Substitutions in an antibody Fv directed at a Desulfovibrionaceae thiamine S protein

Target, thiamine S protein: MSQSVAVTVRALATLARHAPPDGRLVLPAGATAGDAAALLGLDWAAIGTVLVDGRPADQNTRLGPGDTVSFVPPITGG

Starting Fv: VH: EVHLQQSGPELVKPGASVKMSCKTSGYDLDFFVIHWMKQSHGKSLEWIGGIIFEFGLTTYNQKFKVRATLTVGRSSSTAYMDLRSLTSEDSAVYYCVRTDQTDETSDSVWGAGTTVTVSS VL: DIVLTQSPGSLTVSLGQRATISCRASESLLHFGLNELHWYQQKPGQSPKLLIYRASNLSFGIPARFNGSGSGTDFALTINPVEADDVATYFCQQEKSVPITFGGGTKLEIK

In silico complex, binder last:
């Protein structure tokens, strides 16, 4: 039995076309930032930094209800 | 249109520190990067590092990491570089550069430069 | 670090002629299908100005006589016809990976 978590997604600059139209993404409970990226069609290699509620995170960081996930492109490789 | 205003020239002695500023104005995006570049007289450019303005997230050229610190003051729309333990080899023009990118375009706006002269 | 080797170091041409400047990278600059190689013009006493981004795209306001070409490791900037206003130093710059690096520059002079 899985439950869902709803998060807010920001995908910045060169990543912006991957963001959901309303900024919302619904994920299975236990989903990670890496899972969110995959659902949005973001290649993890194209992401420089991920933030969860303003804190540095990685692809294995679990997401909770109401989290804001920001996908930030690298300073290089636009 | 984006404009970068850099702080004025610095004349300092060896061993000193300098903190220079780069105020950005004009079109405001939520995301942009401020890079810092060094150019010694008659030479090419060296990248010192970059800072993602909204988050204060930095990436440094390893060559400069020990002596350079990049910061931002978001309320003043200003990026800063603190360069420490200066020698005569640090005499150069230092540029700030704002980059705004999409997957379709890349643009850069350069400041006029801050001249640093290190003399004994 | 990605090394960019420009040639020639200096170039003297007559007005109205073609100038070609080469930039060779120590590894491919393709990044997600885009060549992350840029060209800059720097006139004496001025900051650099972007001419060409991502190998072949003309920056806003740059005349069409500037042309960028190449892919992977081998790139060229062509100026045709050369005008007096083109007296400057030209740099290639890669943005594929940190540290961002520049070529050594090519000085263009008019005879």

Heavy- and light-chain residues carry the prefixes H: and L:, target residues carry none, and numbering is sequential along each chain. All structures were computed rather than measured, so every binding effect is a prediction.

The site centered on a largely nonpolar strand surface (L12, T49, L51, V72) and the neighboring loop residues A13 and P73, covered by H:F31, H:F55 and H:L57. H:E54 formed a salt bridge with R10 on a strand, and H:D103 with R17 on a helix. Along the target's C-terminal tail, H:V33 and H:I52 met I75, while L:H31, L:E95 and L:I100 engaged T76 and G77. L:F32 rested against helical A45 and A46. Each trial was compared with the baseline, the best design up to that point.

Trial 1. The H:F55->I/L:E95->S variant was expected to bind far more weakly than the starting design. In the baseline, H:F55 in CDR-H2 covered L12, L51 and V72, while L:E95 in CDR-L3 touched T76 and shared a backbone hydrogen bond with G77. The variant could not be placed reliably, so its contacts were unknown. Both side chains became smaller, which may have reduced packing.

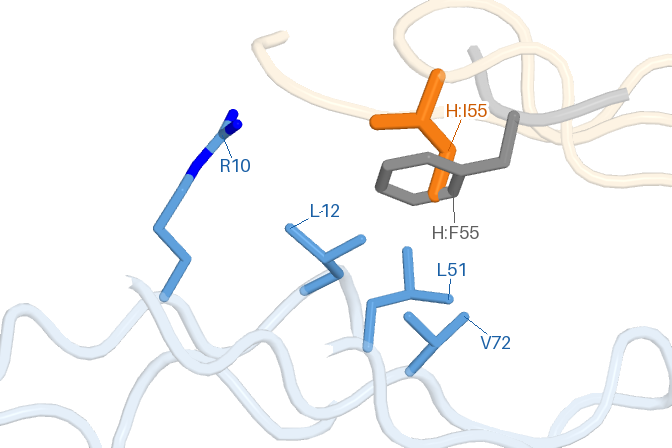
H:F55->I near R10, L12, L51 and V72, with the old side chain in gray, the new one in orange and target residues in blue. In every panel, a dashed line is a polar contact in that particular model; the description keeps to bonds found in a majority of the models.

Trial 2. For this binder, H:L57->I/H:D103->E helped predicted binding, and the variant became the baseline. H:I57 kept the contact with T49 but gave up L51, and nearby H:T59 gained one with I75. In CDR-H3, H:E103 retained the R17 salt bridge and also packed against that arginine. Glutamate's extra methylene plausibly improved the reach, although neither substitution was tested alone.

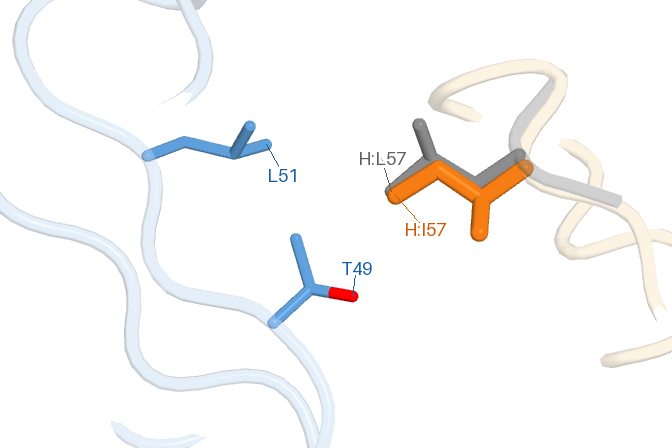
H:L57->I beside T49 and L51.

Trial 3. H:F31->L/H:I57->V was predicted to be highly detrimental to binding. H:F31 in CDR-H1 had lain across L12, A13, V72 and P73, and H:I57 against T49. No dependable arrangement emerged for the variant. Both replacements stayed hydrophobic, suggesting that size or shape also mattered at one or both positions.

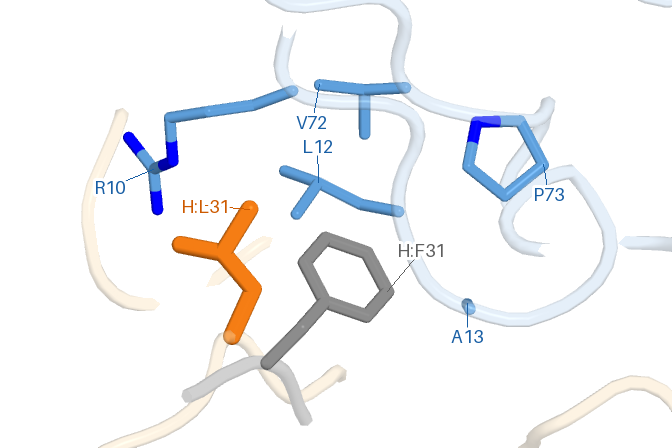
H:F31->L among R10, L12, A13, V72 and P73.

Trial 4. With L:F32->Q/L:I100->T included, the binder was predicted to fall far short of the baseline. L:F32 had leaned on A46, and L:I100 had only grazed T76. The variant's placement was too uncertain to assign contacts. Polar side chains may have been poor partners for the methyl groups of those target residues.

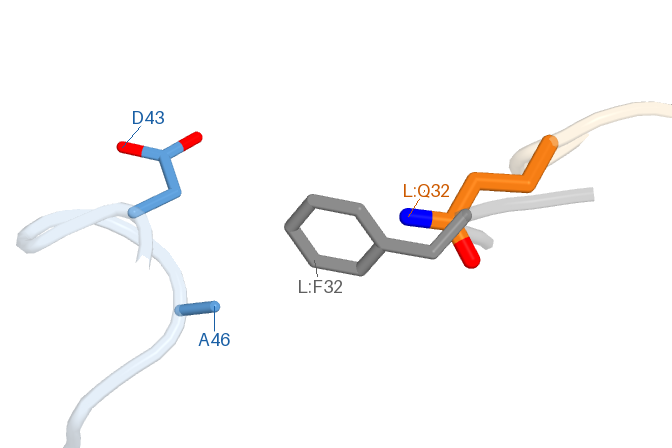
L:F32->Q near D43 and A46.

Trial 5. The computed outcome of H:E54->Y/H:T102->L was a greatly destabilized complex. H:Y54 lost the R10 salt bridge and found no lasting partner. H:L102 packed against A13, which threonine had only skimmed, and H:Q101 gained a hydrogen bond to the P74 backbone. However, H:T59 and H:E103 lost their packing against I75 and R17, respectively. Removing the charge opposite R10 was a plausible contributor.

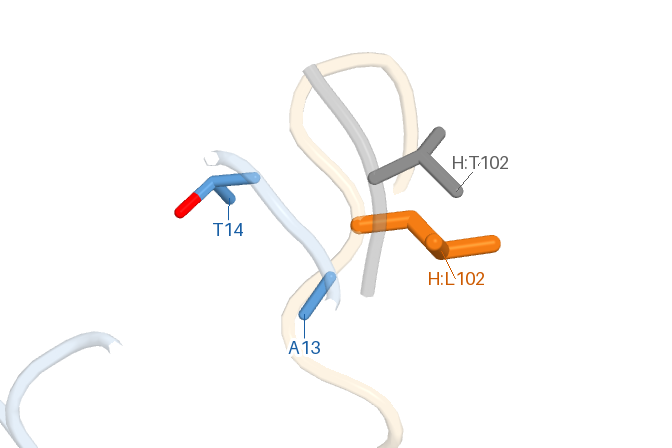
H:T102->L next to A13 and T14.

Trial 6. Set against the baseline, the H:D30->E/H:F55->I variant bound more weakly in the model. The faint contact of H:D30 with R10 did not persist with glutamate. H:I55 still met L51 and V72 but no longer L12, suggesting that a branched aliphatic side chain could not span the strands as the ring had.

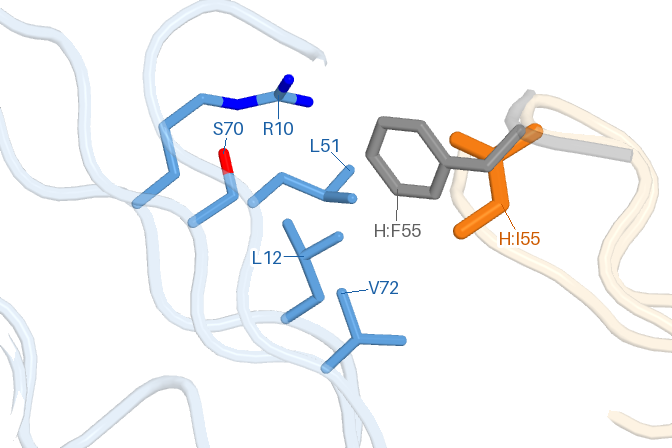
H:F55->I with R10, L12, L51, S70 and V72.

Trial 7. The H:F31->W/H:F55->L variant was expected to bind less tightly than the baseline. H:W31 touched the same residues as phenylalanine, so its larger ring added no partner. H:L55, like isoleucine, kept L51 and V72 but lost L12. A new contact between L:F32 and D43 apparently did not compensate.

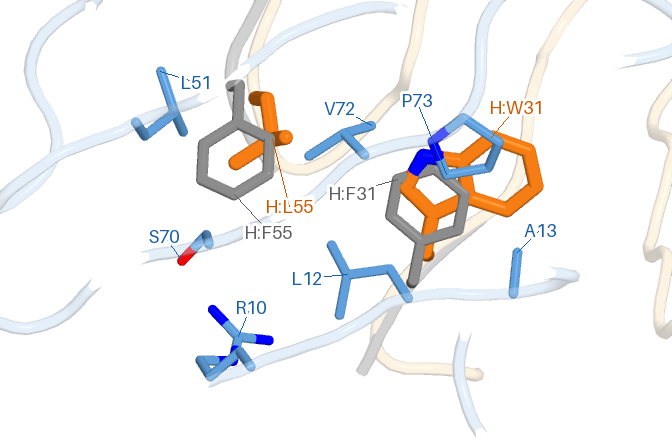
H:F31->W/H:F55->L around L12, A13, L51, V72 and P73.

Trial 8. For this binder, H:Q101->Y/L:E95->H hindered predicted binding. H:Q101 had brushed A13, T14, G77 and G78, whereas H:Y101 packed along I75, T76 and G77 and hydrogen-bonded to the I75 backbone. L:H95 touched T76 but lacked the backbone bond to G77. Elsewhere, H:H35 gained I75, L:H31 gained G78 and L:F32 gained D43. These mostly richer contacts did not explain the result, unless the lost bond outweighed them.

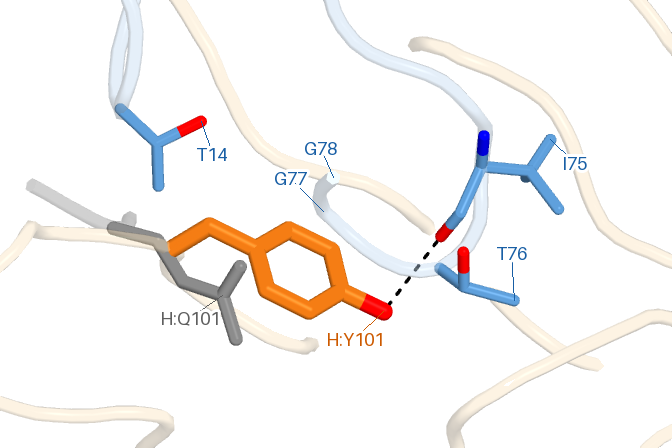
H:Q101->Y alongside T14, I75, T76, G77 and G78.

Trial 9. H:G50->N/H:Q101->K was predicted to be severely detrimental to binding. H:G50 had sat just within reach of I75, and H:Q101 had made only glancing contacts. The variant yielded no trustworthy complex. Adding a side chain at the glycine might have crowded the tail, and lysine might have been costly to bury, but both explanations were conjectural.

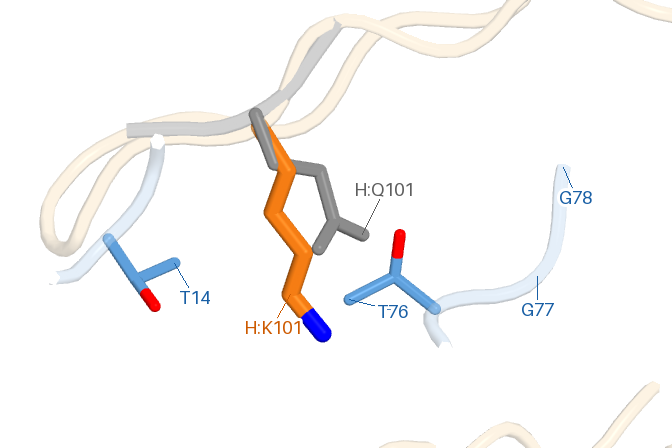
H:Q101->K near T14, T76, G77 and G78.

Trial 10. With H:T58->Y/H:E103->T included, the binder was expected to underperform the baseline. H:Y58 remained at the margin of I75, and neighboring H:T59 lost its packing there. H:T103 exchanged the salt bridge and packing with R17 for a hydrogen bond to the T14 backbone. A short, neutral side chain was probably a poor substitute for an acid facing arginine.

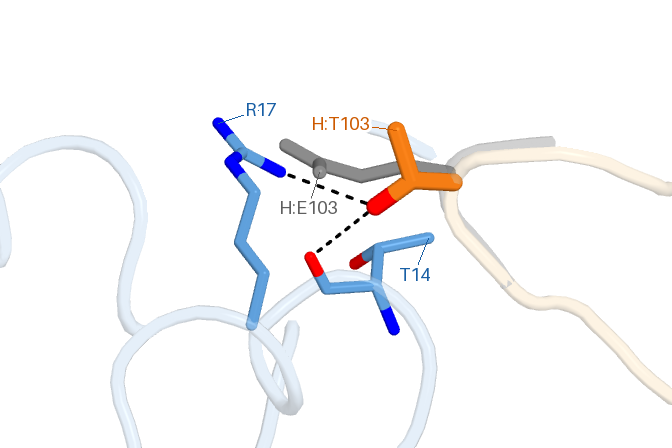
H:E103->T with T14 and R17.

Trial 11. The computed outcome of H:F31->Y/H:F53->P was a more stable complex, and both substitutions were carried forward. H:Y31 kept L12, A13 and V72 but no longer packed against P73. Neither H:F53 nor H:P53 held a consistent target contact. The contacts did not account for the gain, though proline may have stiffened CDR-H2 in a useful shape.

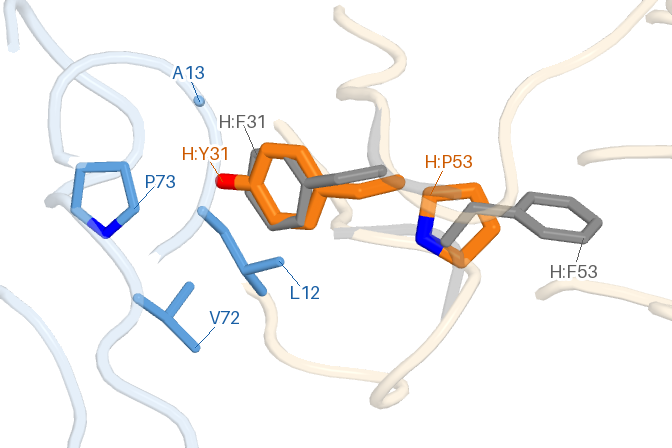
H:F31->Y/H:F53->P with L12, A13, V72 and P73.

Trial 12. Set against the baseline, the H:I52->T/H:F55->Y variant bound much more weakly in the model. H:T52 still touched I75, but with a smaller, more polar side chain. H:Y55 kept L12 and L51 and added a hydrogen bond to R10, while losing V72. Each substitution brought a hydroxyl to a hydrophobic contact, where shedding water may have cost more than the new bond returned.

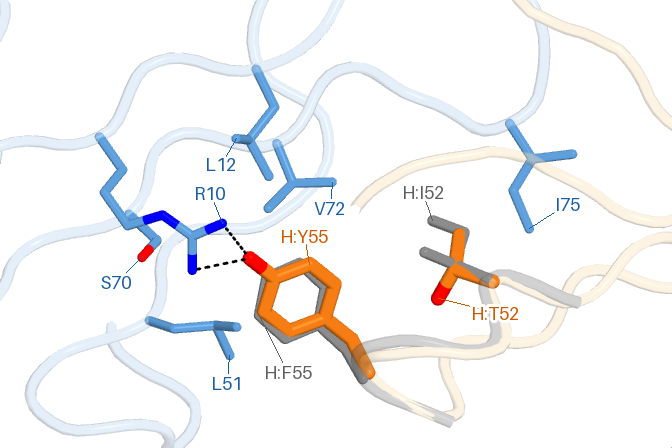
H:I52->T/H:F55->Y among R10, L12, L51, V72 and I75.

Trial 13. The H:Y31->G/H:F55->L variant was expected to bind far less tightly than the baseline. The original rings had shared L12 and V72, with H:Y31 also covering A13 and H:F55 also covering L51. No binding mode could be assigned with confidence. Removing both rings probably stripped much of the cover from this nonpolar patch.

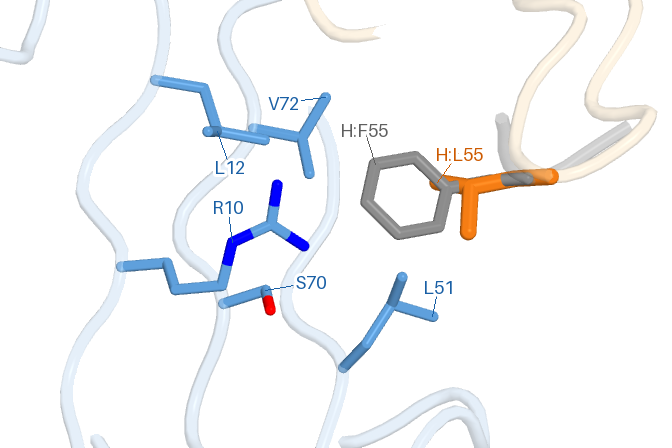
H:F55->L, with the variant overlaid on the earlier design's pose, near R10, L12, L51, S70 and V72.

Trial 14. For this binder, H:Y31->F/H:I52->V hindered predicted binding. H:F31 regained P73 and H:V52 still met I75, so no lost partner explained the decline. Tyrosine may have been the better ring, or the shorter valine may have fitted I75 less snugly; the trial could not separate these possibilities.

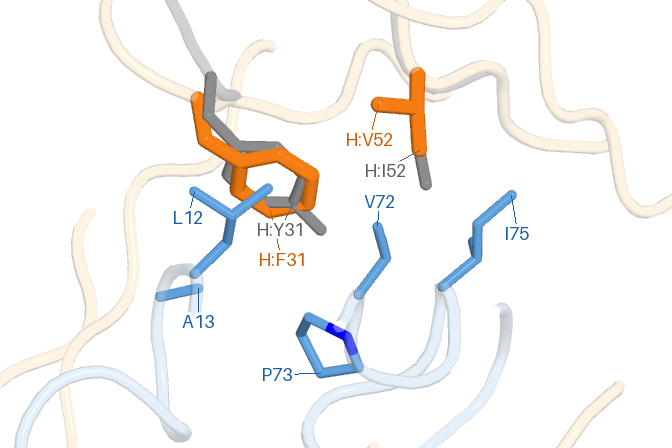
H:Y31->F/H:I52->V beside L12, A13, V72, P73 and I75.

Trial 15. L:H31->S/L:V98->D was predicted to be beneficial for binding, and the variant became the baseline. L:S31 gave up histidine's marginal contact with G77. In CDR-L3, L:D98 preserved valine's packing against T76 and added a backbone hydrogen bond to it. That bond may have secured the tail, although the benefit could not be assigned to either substitution alone.

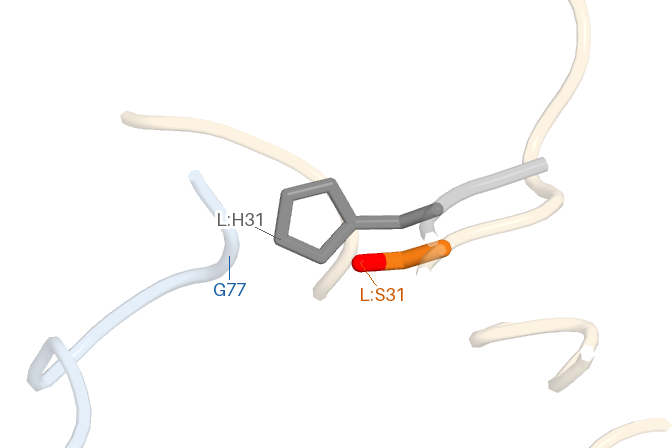
L:H31->S near G77.

Trial 16. With H:E54->D/H:T102->F included, the binder was predicted to trail the baseline by a wide margin. H:D54 kept the negative charge but lost the R10 salt bridge, presumably because aspartate was too short. H:F102, like threonine, only skirted A13 and T14, adding bulk without a firm contact.

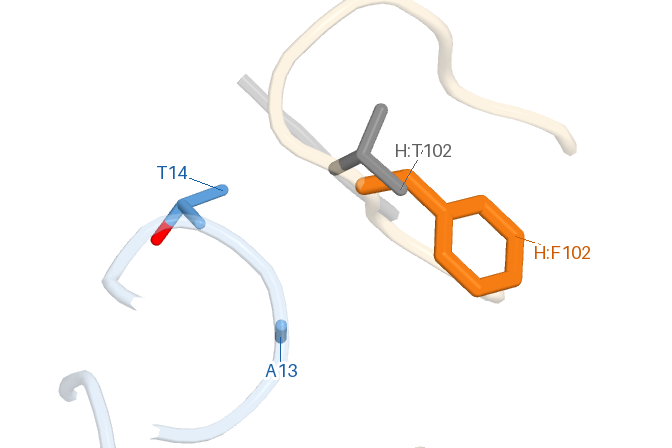
H:T102->F next to A13 and T14.

The best design overall came from trial 15 and carried H:F31->Y/H:F53->P/H:L57->I/H:D103->E/L:H31->S/L:V98->D. It was predicted to bind far better than the starting Fv, and its interface was modeled with confidence.

Final Fv: VH: EVHLQQSGPELVKPGASVKMSCKTSGYDLDYFVIHWMKQSHGKSLEWIGGIIPEFGITTYNQKFKVRATLTVGRSSSTAYMDLRSLTSEDSAVYYCVRTDQTEETSDSVWGAGTTVTVSS VL: DIVLTQSPGSLTVSLGQRATISCRASESLLSFGLNELHWYQQKPGQSPKLLIYRASNLSFGIPARFNGSGSGTDFALTINPVEADDVATYFCQQEKSDPITFGGGTKLEIK

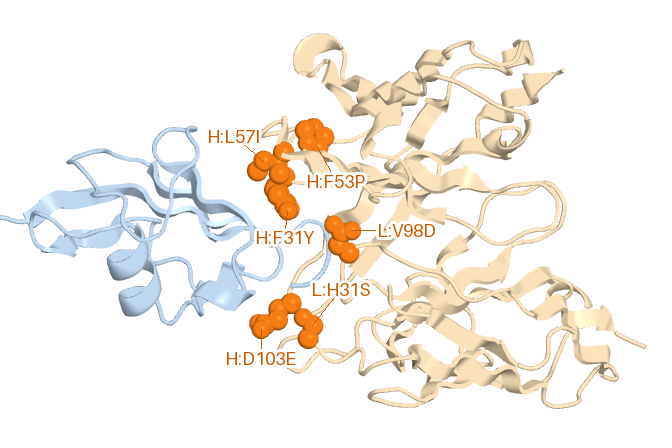
The whole final complex, with the target in pale blue, the binder in pale orange and side chains that differ from the start as orange spheres.

Against this target, the predictions favored aromatic cover for the patch formed by L12, A13, L51 and V72, supplied by H:Y31 and H:F55, with aliphatic H:I57 alongside on T49. They favored acids long enough to engage the arginines: H:E54 for R10 and H:E103 for R17. On the tail, I75 was held by mostly nonpolar packing from H:V33, H:I52 and H:T59, and T76 by H:W47, L:D98 and L:I100. Backbone hydrogen bonds tied L:D98 to T76, L:E95 to G77, and L:K96 to G77 and G78.

Because substitutions came in pairs, the cautions for individual positions remained inferences. The predictions disfavored every variant that replaced H:F55 or broke a salt bridge, as well as those that removed the ring of H:Y31, shrank H:I52, made L:F32 and L:I100 polar, or enlarged H:G50, H:Q101 or H:T102. On the whole, they favored keeping the rings, charge pairs and backbone bonds over trading them for additional contacts.